The target is a DUF3108 domain-containing protein from Paracoccaceae: MGRLRIMVLTLLLAAPASAGTDEAVFDLMLRGMRAGTLSFSAEEQDGRYAVNGRLESGGLVGMFKTTRYDVAARGSIQGRTPAAATYSERAARGDDRRETILTWTNGVPAVERSVPQRKRRSYDIEAQEQRGTVDPLSALYAALRDTAPGEECRLSLDIFDGRRLTRVALGEPTPSETGVTCKGEFRRVAGYSKEDLAEKSRFPFVVSFAPTDEGRMRAVRVTADTIYGQATLRRR

The starting binder is a 71-residue minibinder: DLLMELLGTLEKATAKAKAPKVKAVGQELLKPVRALMKKTDLSDPAGKHMVEEAIAIAILNPDMYDQAGFD

Folding the sequences together gives this model.
Amino acid sequence: MGRLRIMVLTLLLAAPASAGTDEAVFDLMLRGMRAGTLSFSAEEQDGRYAVNGRLESGGLVGMFKTTRYDVAARGSIQGRTPAAATYSERAARGDDRRETILTWTNGVPAVERSVPQRKRRSYDIEAQEQRGTVDPLSALYAALRDTAPGEECRLSLDIFDGRRLTRVALGEPTPSETGVTCKGEFRRVAGYSKEDLAEKSRFPFVVSFAPTDEGRMRAVRVTADTIYGQATLRRR
Amino acid sequence: DLLMELLGTLEKATAKAKAPKVKAVGQELLKPVRALMKKTDLSDPAGKHMVEEAIAIAILNPDMYDQAGFD
């Protein structure tokens, strides 16, 4: 008579809410005009993540070559810090195609695939020297995923894309009427020509977070002032 | 007028580009923009908005900024 009750109570206690699923669509805006779309879909389970993303420059007119990046990343994550495992990128510009595949082994990246073959540059960096880096999509996910209150601005990552090294960091949080903002900066570190680094190597931005009904903090906007006007990633 | 500001931005970015490949990209983007303006009724708010979006797409084209290129 009591055996069935024990099974029912066990099942009810075994169904925790998932906190690791994240889907987002952002509009890329210039001066308030939509110029493209950035989206990602992510799953987290047992400290592992899988993310798929798309960046597409698309508009109402079909007169320009469409630019599309389809990206995927896998790794492990603890708190705000990912450890990259695999990264794939398929890029299309009109009929032109490019594919990049990266892997990390014991924190050291390798370029598994890069087609078509890239032109060599004297300033290219060696993948085997880039220990402790993450791929671009893992960095994007870490920066824009829903996060715990108080953790929004705790981000500092070195990013390897297969030939270039950049750094992203967020500064101290600032309370706002709608939540929290983080000043941030991308910085070109290596794999760029001396001319590019001298021209511009630092790219400041601001991330705005707002609370969700579930008590997490959600990235709703990324804003940068450029010489072409205000550029914005605006979450739908 | 936002349309004229956006067009001026693309023209200035093209004119100021130091890398020959970037300047050529800007020049190639201006051609279809100008053609679209000629065939669009700019007194119609929907048509004007479509041209403004096309120019914003052109300004944010990665080839305007990528010296290493898609290559």
């Amino acid at each position: 008579m009591g055996r069935l009750r024990i099974m029912v109570l066990t099942l009810l206690l075994a169904a925790p809410a998932s906190a690791g699923t994240d889907e987002a669509v952002f509009d890329l805006m210039l001066r308030g005009m939509r110029a493209g779309t950035l989206s990602f879909s992510a799953e987290e389970q047992d400290g592992r993540y899988a993310v798929n993303g798309r960046l597409e420059s698309g508009g109402l007119v079909g007169m320009f070559k469409t630019t599309r990046y389809d990206v995927a990343a896998r790794g492990s994550i603890q708190g705000r810090t990912p450890a990259a495992a695999t990264y794939s990128e398929r890029a299309a510009r009109g009929d032109d195609r490019r594919e990049t595949i990266l892997t990390w082994t014991n924190g050291v990246p390798a370029v598994e695939r890069s087609v078509p073959q890239r032109k060599r540059r004297s300033y290219d960096i060696e993948a085997q020297e880039q220990r402790g880096t993450v791929d671009p999509l893992s960095a994007l996910y870490a920066a824009l995923r829903d996060t715990a209150p108080g953790e929004e601005c705790r981000l500092s990552l070195d990013i390897f894309d297969g030939r270039r090294l950049t750094r992203v960091a967020l500064g101290e949080p600032t309370p706002s009427e709608t939540g929290v903002t983080c000043k941030g900066e991308f910085r070109r570190v290596a794999g760029y020509s001396k001319e590019d680094l001298a021209e511009k190597s630092r790219f400041p931005f601001v991330v705005s977070f707002a609370p969700t009904d579930e008590g997490r903090m959600r990235a709703v906007r990324v804003t940068a002032d450029t010489i072409y006007g205000q550029a914005t990633l605006r979450r739908r | 007028d936002l349309l004229m500001e956006l067009l001026g931005t693309l023209e200035k970015a093209t004119a100021k580009a130091k890398a020959p490949k970037v300047k050529a990209v800007g020049q190639e983007l201006l051609k279809p923009v100008r053609a679209l303006m000629k065939k669009t009724d700019l007194s119609d708010p929907a048509g004007k908005h479509m041209v403004e979006e096309a120019i914003a797409i052109a300004i944010l084209n990665p080839d305007m900024y990528d010296q290493a290129g898609f290559d």

The target site combines nonpolar side chains, including Leu28, Leu30, Met33, Met63, Phe64 and Tyr228, with the positively charged Arg31 and Arg93. All structures and binding effects here are computed estimates, still to be confirmed by experiment.

Each trial mutates the reference, the best binder so far, which changes only when a variant improves on it.

## Trial 1: position 70

Phenylalanine 70, lying against target Ala91, Arg93 and Asp96 through Arg98, is changed to tyrosine. Next to the reference, the variant is predicted to bind equally well. The binder shifts and Tyr70 finds no steady partner, but new packing on target Phe64 and Arg93 may compensate.

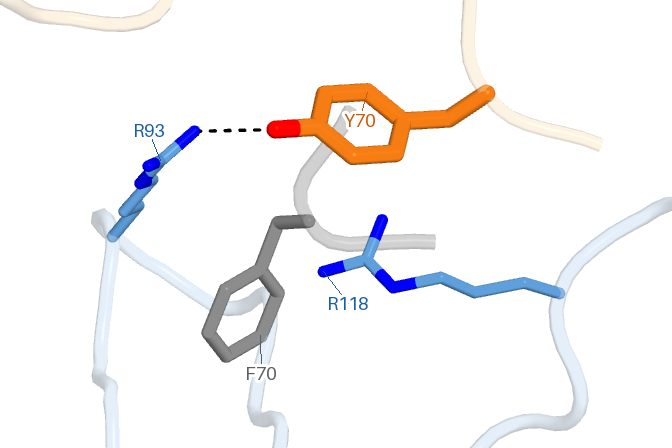
Phenylalanine 70 to tyrosine near target Arg93 and Arg118, binders superimposed, with old side chains gray, new ones orange and target residues blue. The close-ups each come from a single predicted structure, whose polar contacts are dashed; the discussion ignores those that don't recur across predictions.

## Trial 2: positions 6, 57 and 65

The mutations are leucine 6 to phenylalanine, isoleucine 57 to tyrosine and tyrosine 65 to arginine. The originals touch target Arg31, Ala35 and Phe64, and Tyr228, respectively. Afterward, the binder is expected to bind far more loosely. No reliable pose emerges; crowding by the new rings is one possibility.

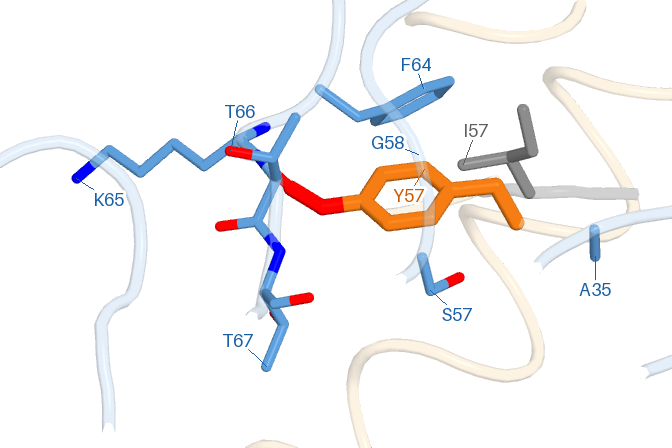
Isoleucine 57 to tyrosine near target Ala35 and Phe64.

## Trial 3: positions 9 and 63

Threonine 9, against target Tyr228, becomes valine, and aspartate 63, salt-bridged to target Arg93, becomes glutamate. The model indicates impaired binding. The placement is uncertain, leaving both the lost hydroxyl and the longer acid as possible causes.

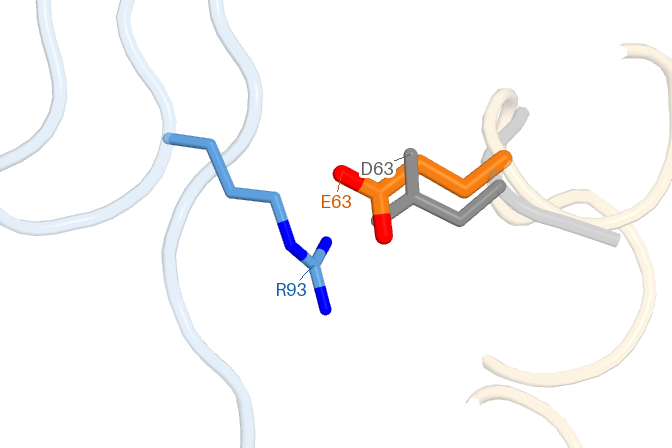
Aspartate 63 to glutamate beside target Arg93.

## Trial 4: position 54

Alanine 54, in helix 3, grazes target Phe64 and becomes phenylalanine. Once this mutation is made, the predicted grip loosens. The complex cannot be modelled with confidence, but the gap may be too narrow for a ring.

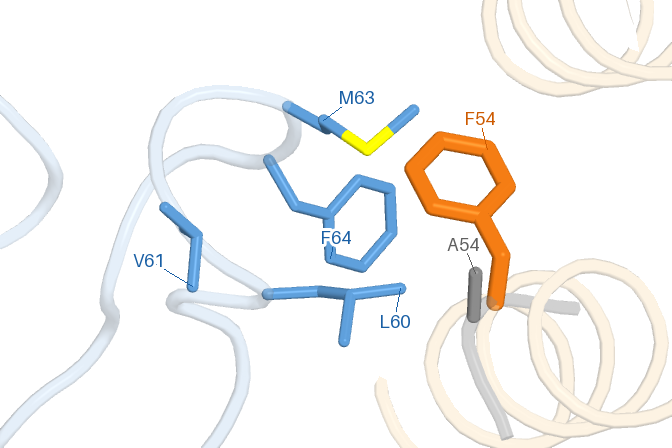
Alanine 54 to phenylalanine near target Met63 and Phe64.

## Trial 5: position 57

Isoleucine 57, resting on target Ala35 and Phe64, becomes leucine. Next to the reference, this variant is predicted to bind worse. No dependable pose results. Since the two residues are isomers, shape presumably matters here beyond hydrophobicity.

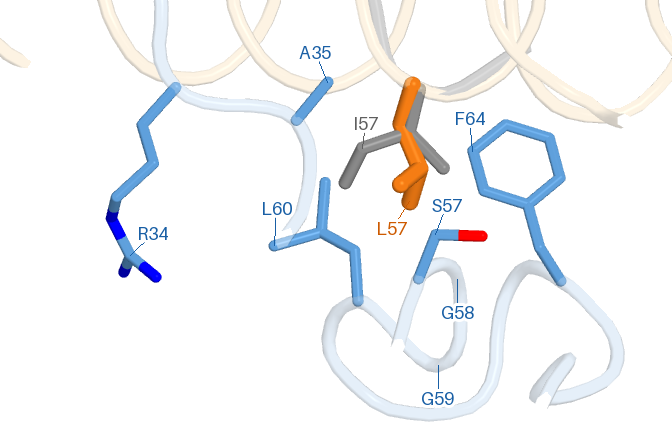
Isoleucine 57 to leucine near target Ala35, Gly58 and Phe64.

## Trial 6: position 5

Glutamate 5, in helix 1, forms a salt bridge with target Arg31 and becomes aspartate. After this mutation, the binder is expected to bind more tightly, and it becomes the reference. The bridge survives, while binder Thr9 gains target Ile227, binder Ala54 gains target Phe64, and some other packing is lost. The shorter acid may seat the helix more favorably.

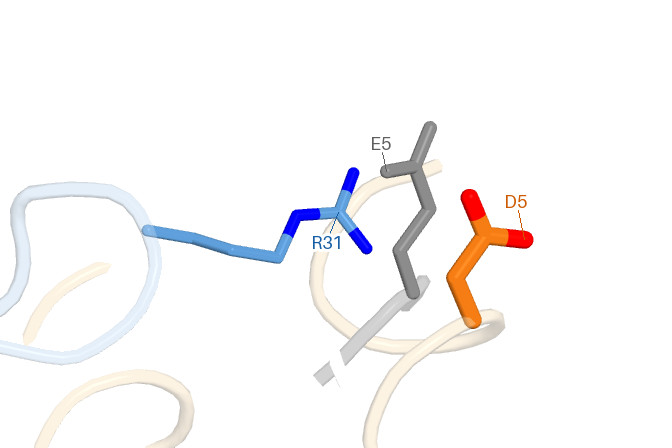
Glutamate 5 to aspartate beside target Arg31.

## Trial 7: positions 9 and 32

Threonine 9, on target Ile227 and Tyr228, becomes isoleucine, and proline 32, on target Met63 and Phe64, becomes alanine. The model indicates essentially unaltered binding. Ile9 keeps Tyr228, whereas Ala32 only brushes its partners, so gains and losses may cancel.

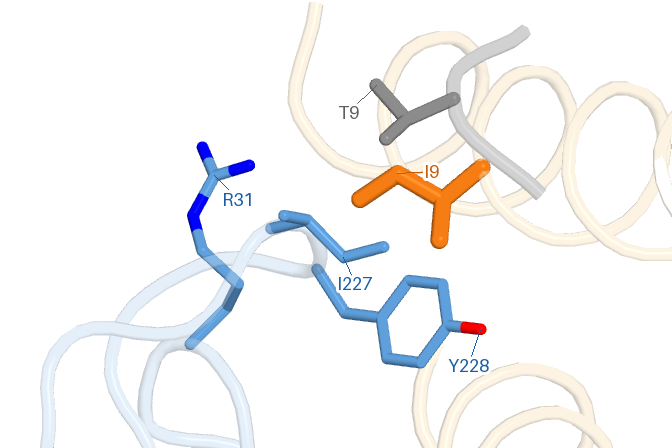
Threonine 9 to isoleucine near target Ile227 and Tyr228.

## Trial 8: positions 13, 19 and 60

Alanine 13, grazing target Ile227 and Tyr228, becomes glycine. Alanine 19, whose backbone hydrogen-bonds to target Glu199, becomes proline. Leucine 60, on target Leu28, Leu30 and Ala35, becomes phenylalanine. With these in place, the predicted grip is much looser. No credible pose remains. Glycine destabilizes helices and proline lacks a backbone NH, so the ring need not be responsible.

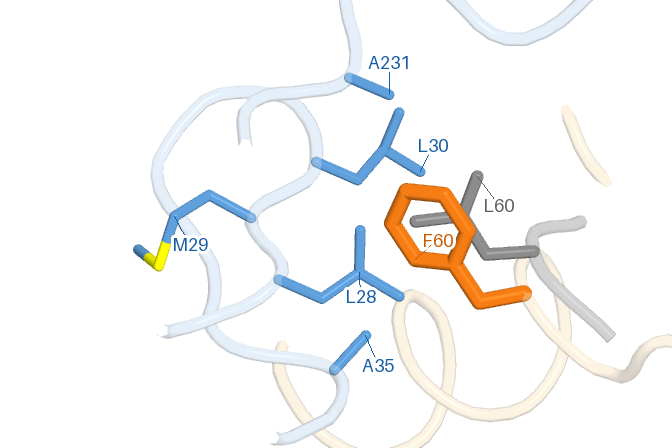
Leucine 60 to phenylalanine near target Leu28, Leu30 and Ala35.

## Trial 9: positions 6, 10 and 33

Leucines 6 and 10, both on target Tyr228 and the former also on Leu30, become phenylalanine. Valine 33, just reaching target Phe64, becomes tyrosine. Next to the reference, the variant is predicted to bind far worse. Its placement is unresolved, though the added bulk could disturb the interface or the binder's fold.

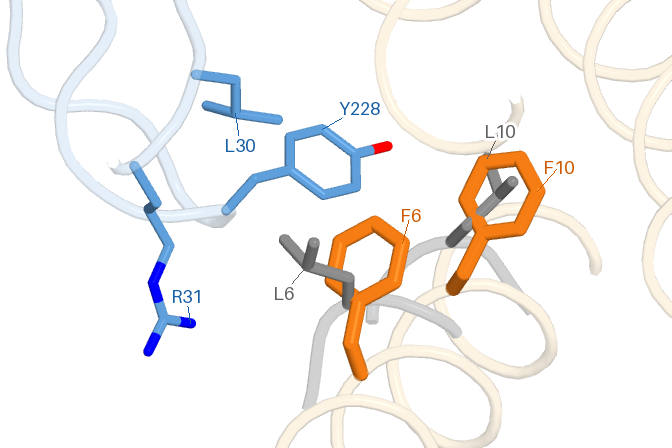
Leucines 6 and 10 to phenylalanine, superimposed on the reference pose near target Leu30, Arg31 and Tyr228.

## Trial 10: positions 9 and 63

Threonine 9, on target Ile227 and Tyr228, becomes isoleucine, and aspartate 63, paired with target Arg93, becomes histidine. After these mutations, the binder is expected to bind far more tightly, and both are carried forward.

The pose shifts. Ile9 and His63 both lie against target Tyr228, and His63 also hydrogen-bonds to it. Binder Val25 now meets target Arg93, and binder Lys18 pairs with target Asp196. Histidine combines a flat ring with polar nitrogens, a plausible match for tyrosine. Trial 7 hints that Ile9 is insufficient, but neither mutation is tested alone.

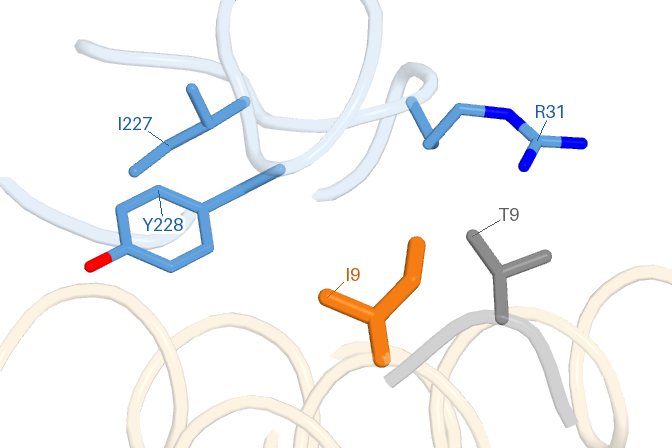
Threonine 9 to isoleucine with target Arg31, Ile227 and Tyr228.

## Trial 11: positions 52 and 71

Glutamate 52, on target Met33, becomes lysine, and aspartate 71, paired with target Arg121, becomes serine. The model indicates little change in binding. Lys52 still touches Met33, probably through its carbon chain. Ser71 loses the salt bridge, perhaps offset by one between binder Lys18 and target Glu195.

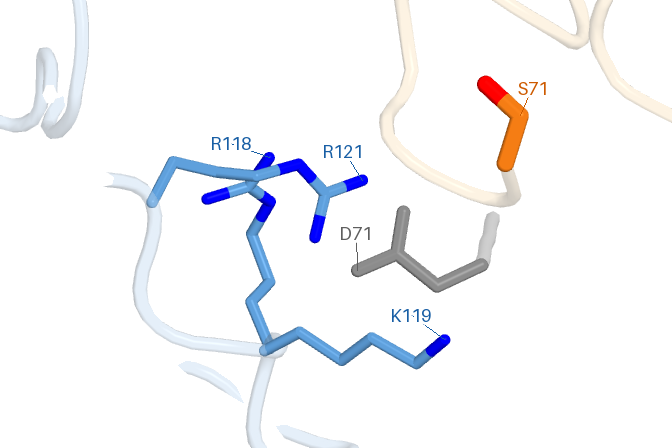
Aspartate 71 to serine near target Lys119 and Arg121.

## Trial 12: positions 34, 57 and 62

The mutations are arginine 34 to tyrosine, isoleucine 57 to serine and proline 62 to histidine. Only the isoleucine has steady partners, target Ala35 and Phe64. Once these are made, the predicted grip tightens, giving a new reference.

Binder Ser57 hydrogen-bonds to the backbone of target Arg34 and Gly59 and fits against Ala35 and Gly58. Binder Leu36 and Met50 gain target Leu60. A small hydroxyl-bearing residue appears to suit this exposed backbone, consistent with the earlier leucine and tyrosine results. Binder Tyr34 and His62 make no lasting contact but could contribute indirectly.

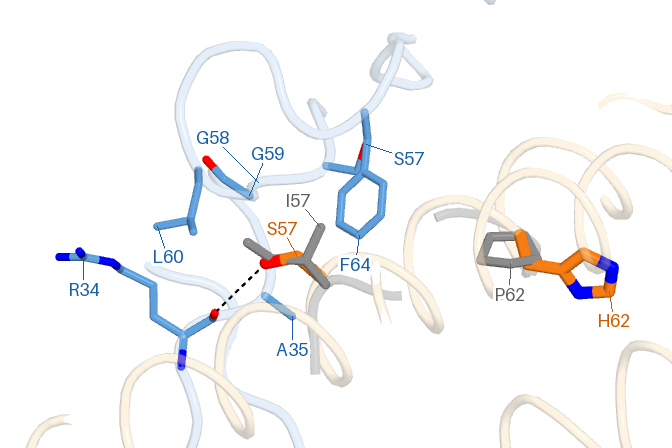
Isoleucine 57 to serine and proline 62 to histidine, with target Arg34, Ala35, Gly58 and Gly59.

## Trial 13: positions 9 and 71

Isoleucine 9, on target Tyr228, becomes serine, and aspartate 71, bonded to target Arg121 and the Lys119 backbone, becomes glutamate. Next to the reference, the variant is predicted to bind about equally well. Ser9 scarcely reaches Tyr228, while Glu71 keeps both bonds and adds packing on target Arg118 and Lys119, possibly compensating.

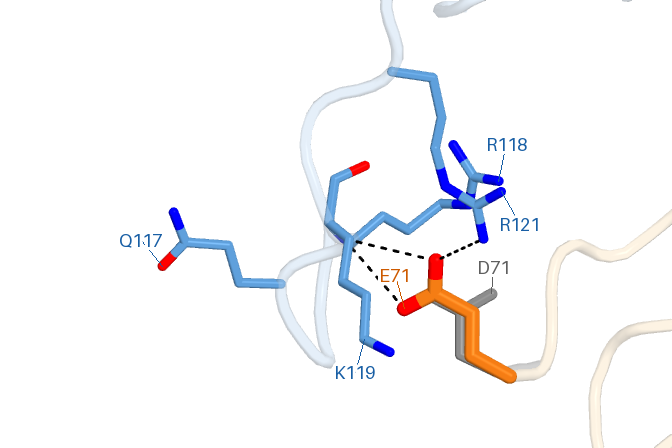
Aspartate 71 to glutamate near target Arg118, Lys119 and Arg121.

## Trial 14: position 65

Tyrosine 65, which touches target Arg93 and hydrogen-bonds to Asp96, becomes methionine. After this mutation, the binder is expected to bind as before. Met65 settles on target Thr67 and Arg93, and binder Lys21 takes up Asp96, suggesting that the hydroxyl is replaceable.

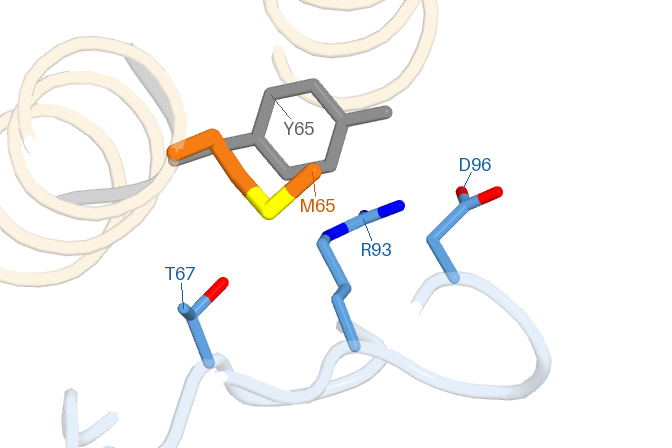
Tyrosine 65 to methionine near target Thr67, Arg93 and Asp96.

## Trial 15: positions 32, 49 and 61

Proline 32, on target Met63 and Phe64, becomes glycine, and histidine 49, on target Met33, becomes glutamate. Asparagine 61, hydrogen-bonded to target Ser57, Lys65, Thr67 and Arg93, becomes serine. The model indicates roughly unchanged binding. Gly32 loses most contact, but Glu49 retains Met33 and Ser61 still bonds to Thr67, which may be enough.

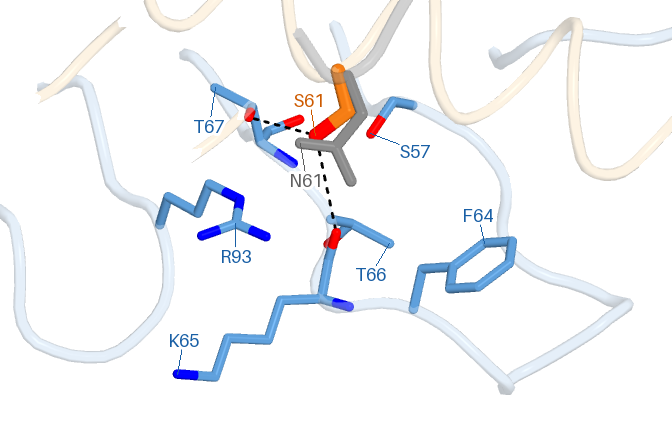
Asparagine 61 to serine near target Ser57, Thr67 and Arg93.

## Trial 16: positions 60 and 70

Leucine 60, on target Leu28, Ala35 and Ser57, becomes lysine. Phenylalanine 70, on target Ala91 and Asp96 through Arg98, becomes glutamine. Once both are made, the predicted grip is far looser. No trustworthy pose is found. Burying lysine's charge against nonpolar residues is a plausible cost, although the glutamine may share responsibility.

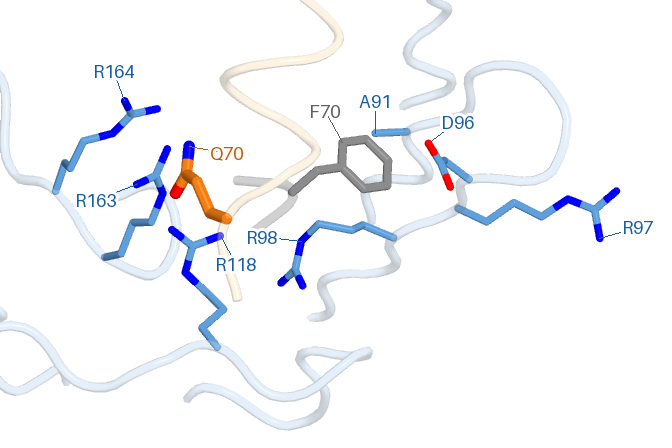
Phenylalanine 70 to glutamine, superimposed on the reference pose near target Ala91, Asp96, Arg97 and Arg98.

## Trial 17: position 60

Leucine 60, on target Leu28, Ala35 and Ser57, becomes tyrosine. Next to the reference, this variant is predicted to bind equally well. Tyr60 keeps those partners and adds target Gly36, so this pose apparently has room for an uncharged ring.

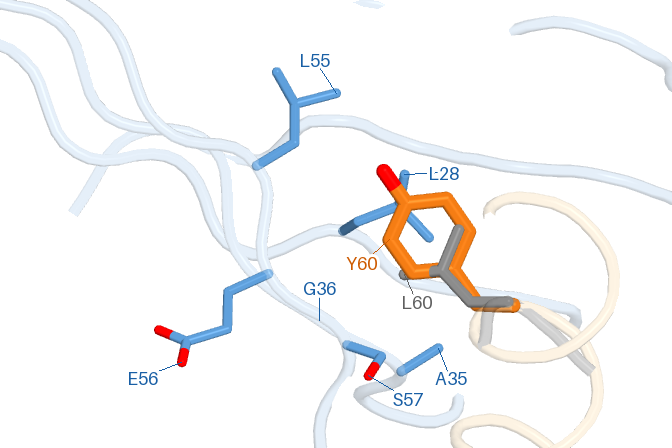
Leucine 60 to tyrosine near target Leu28, Ala35, Gly36 and Ser57.

## Trial 18: positions 25 and 70

Valine 25, on target Arg93, becomes isoleucine, and phenylalanine 70, on target Ala91 and Asp96 through Arg98, becomes methionine. Afterward, the binder is expected to bind much as before. Ile25 keeps Arg93, and Met70 trades target Arg98 for Ala92, suggesting that similar nonpolar residues can substitute.

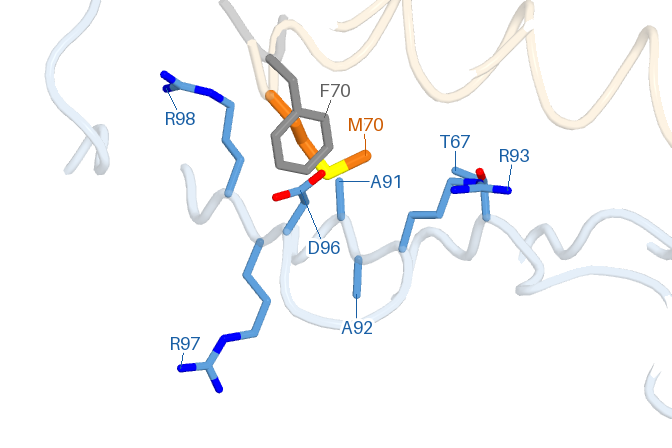
Phenylalanine 70 to methionine near target Ala91, Ala92, Asp96 and Arg97.

## What the predictions favor

The best design comes from trial 12 and carries Asp5, Ile9, Tyr34, Ser57, His62 and His63. Its interface is modelled with confidence, and it is predicted to bind far better than the start.

Its sequence is: DLLMDLLGILEKATAKAKAPKVKAVGQELLKPVYALMKKTDLSDPAGKHMVEEAIASAILNHHMYDQAGFD

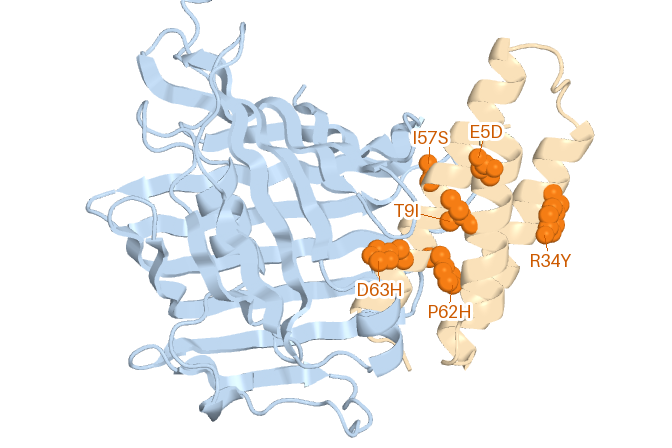
The final complex, with the target pale blue, the binder pale orange and side chains that differ from the start as orange spheres.

The predictions favor a short acid at binder position 5 for target Arg31. Although only tested alongside other mutations, a small hydrogen-bonding residue at 57 suits the target backbone, and histidine at 63, introduced with isoleucine at 9, suits target Tyr228.

Around these, nonpolar binder residues 29, 33, 36 and 58 cover the patch at target Met63 and Phe64. Position 60 takes leucine or tyrosine against target Leu28, and 61 hydrogen-bonds to target Thr67. Binder positions 9, 32, 49, 52, 65, 70 and 71 tolerate some variation.

The predictions argue against phenylalanine at binder position 54 and leucine at 57. Less certainly, they disfavor added rings at 6, 10, 33 and 57, glycine at 13 with proline at 19, and lysine at 60 with glutamine at 70.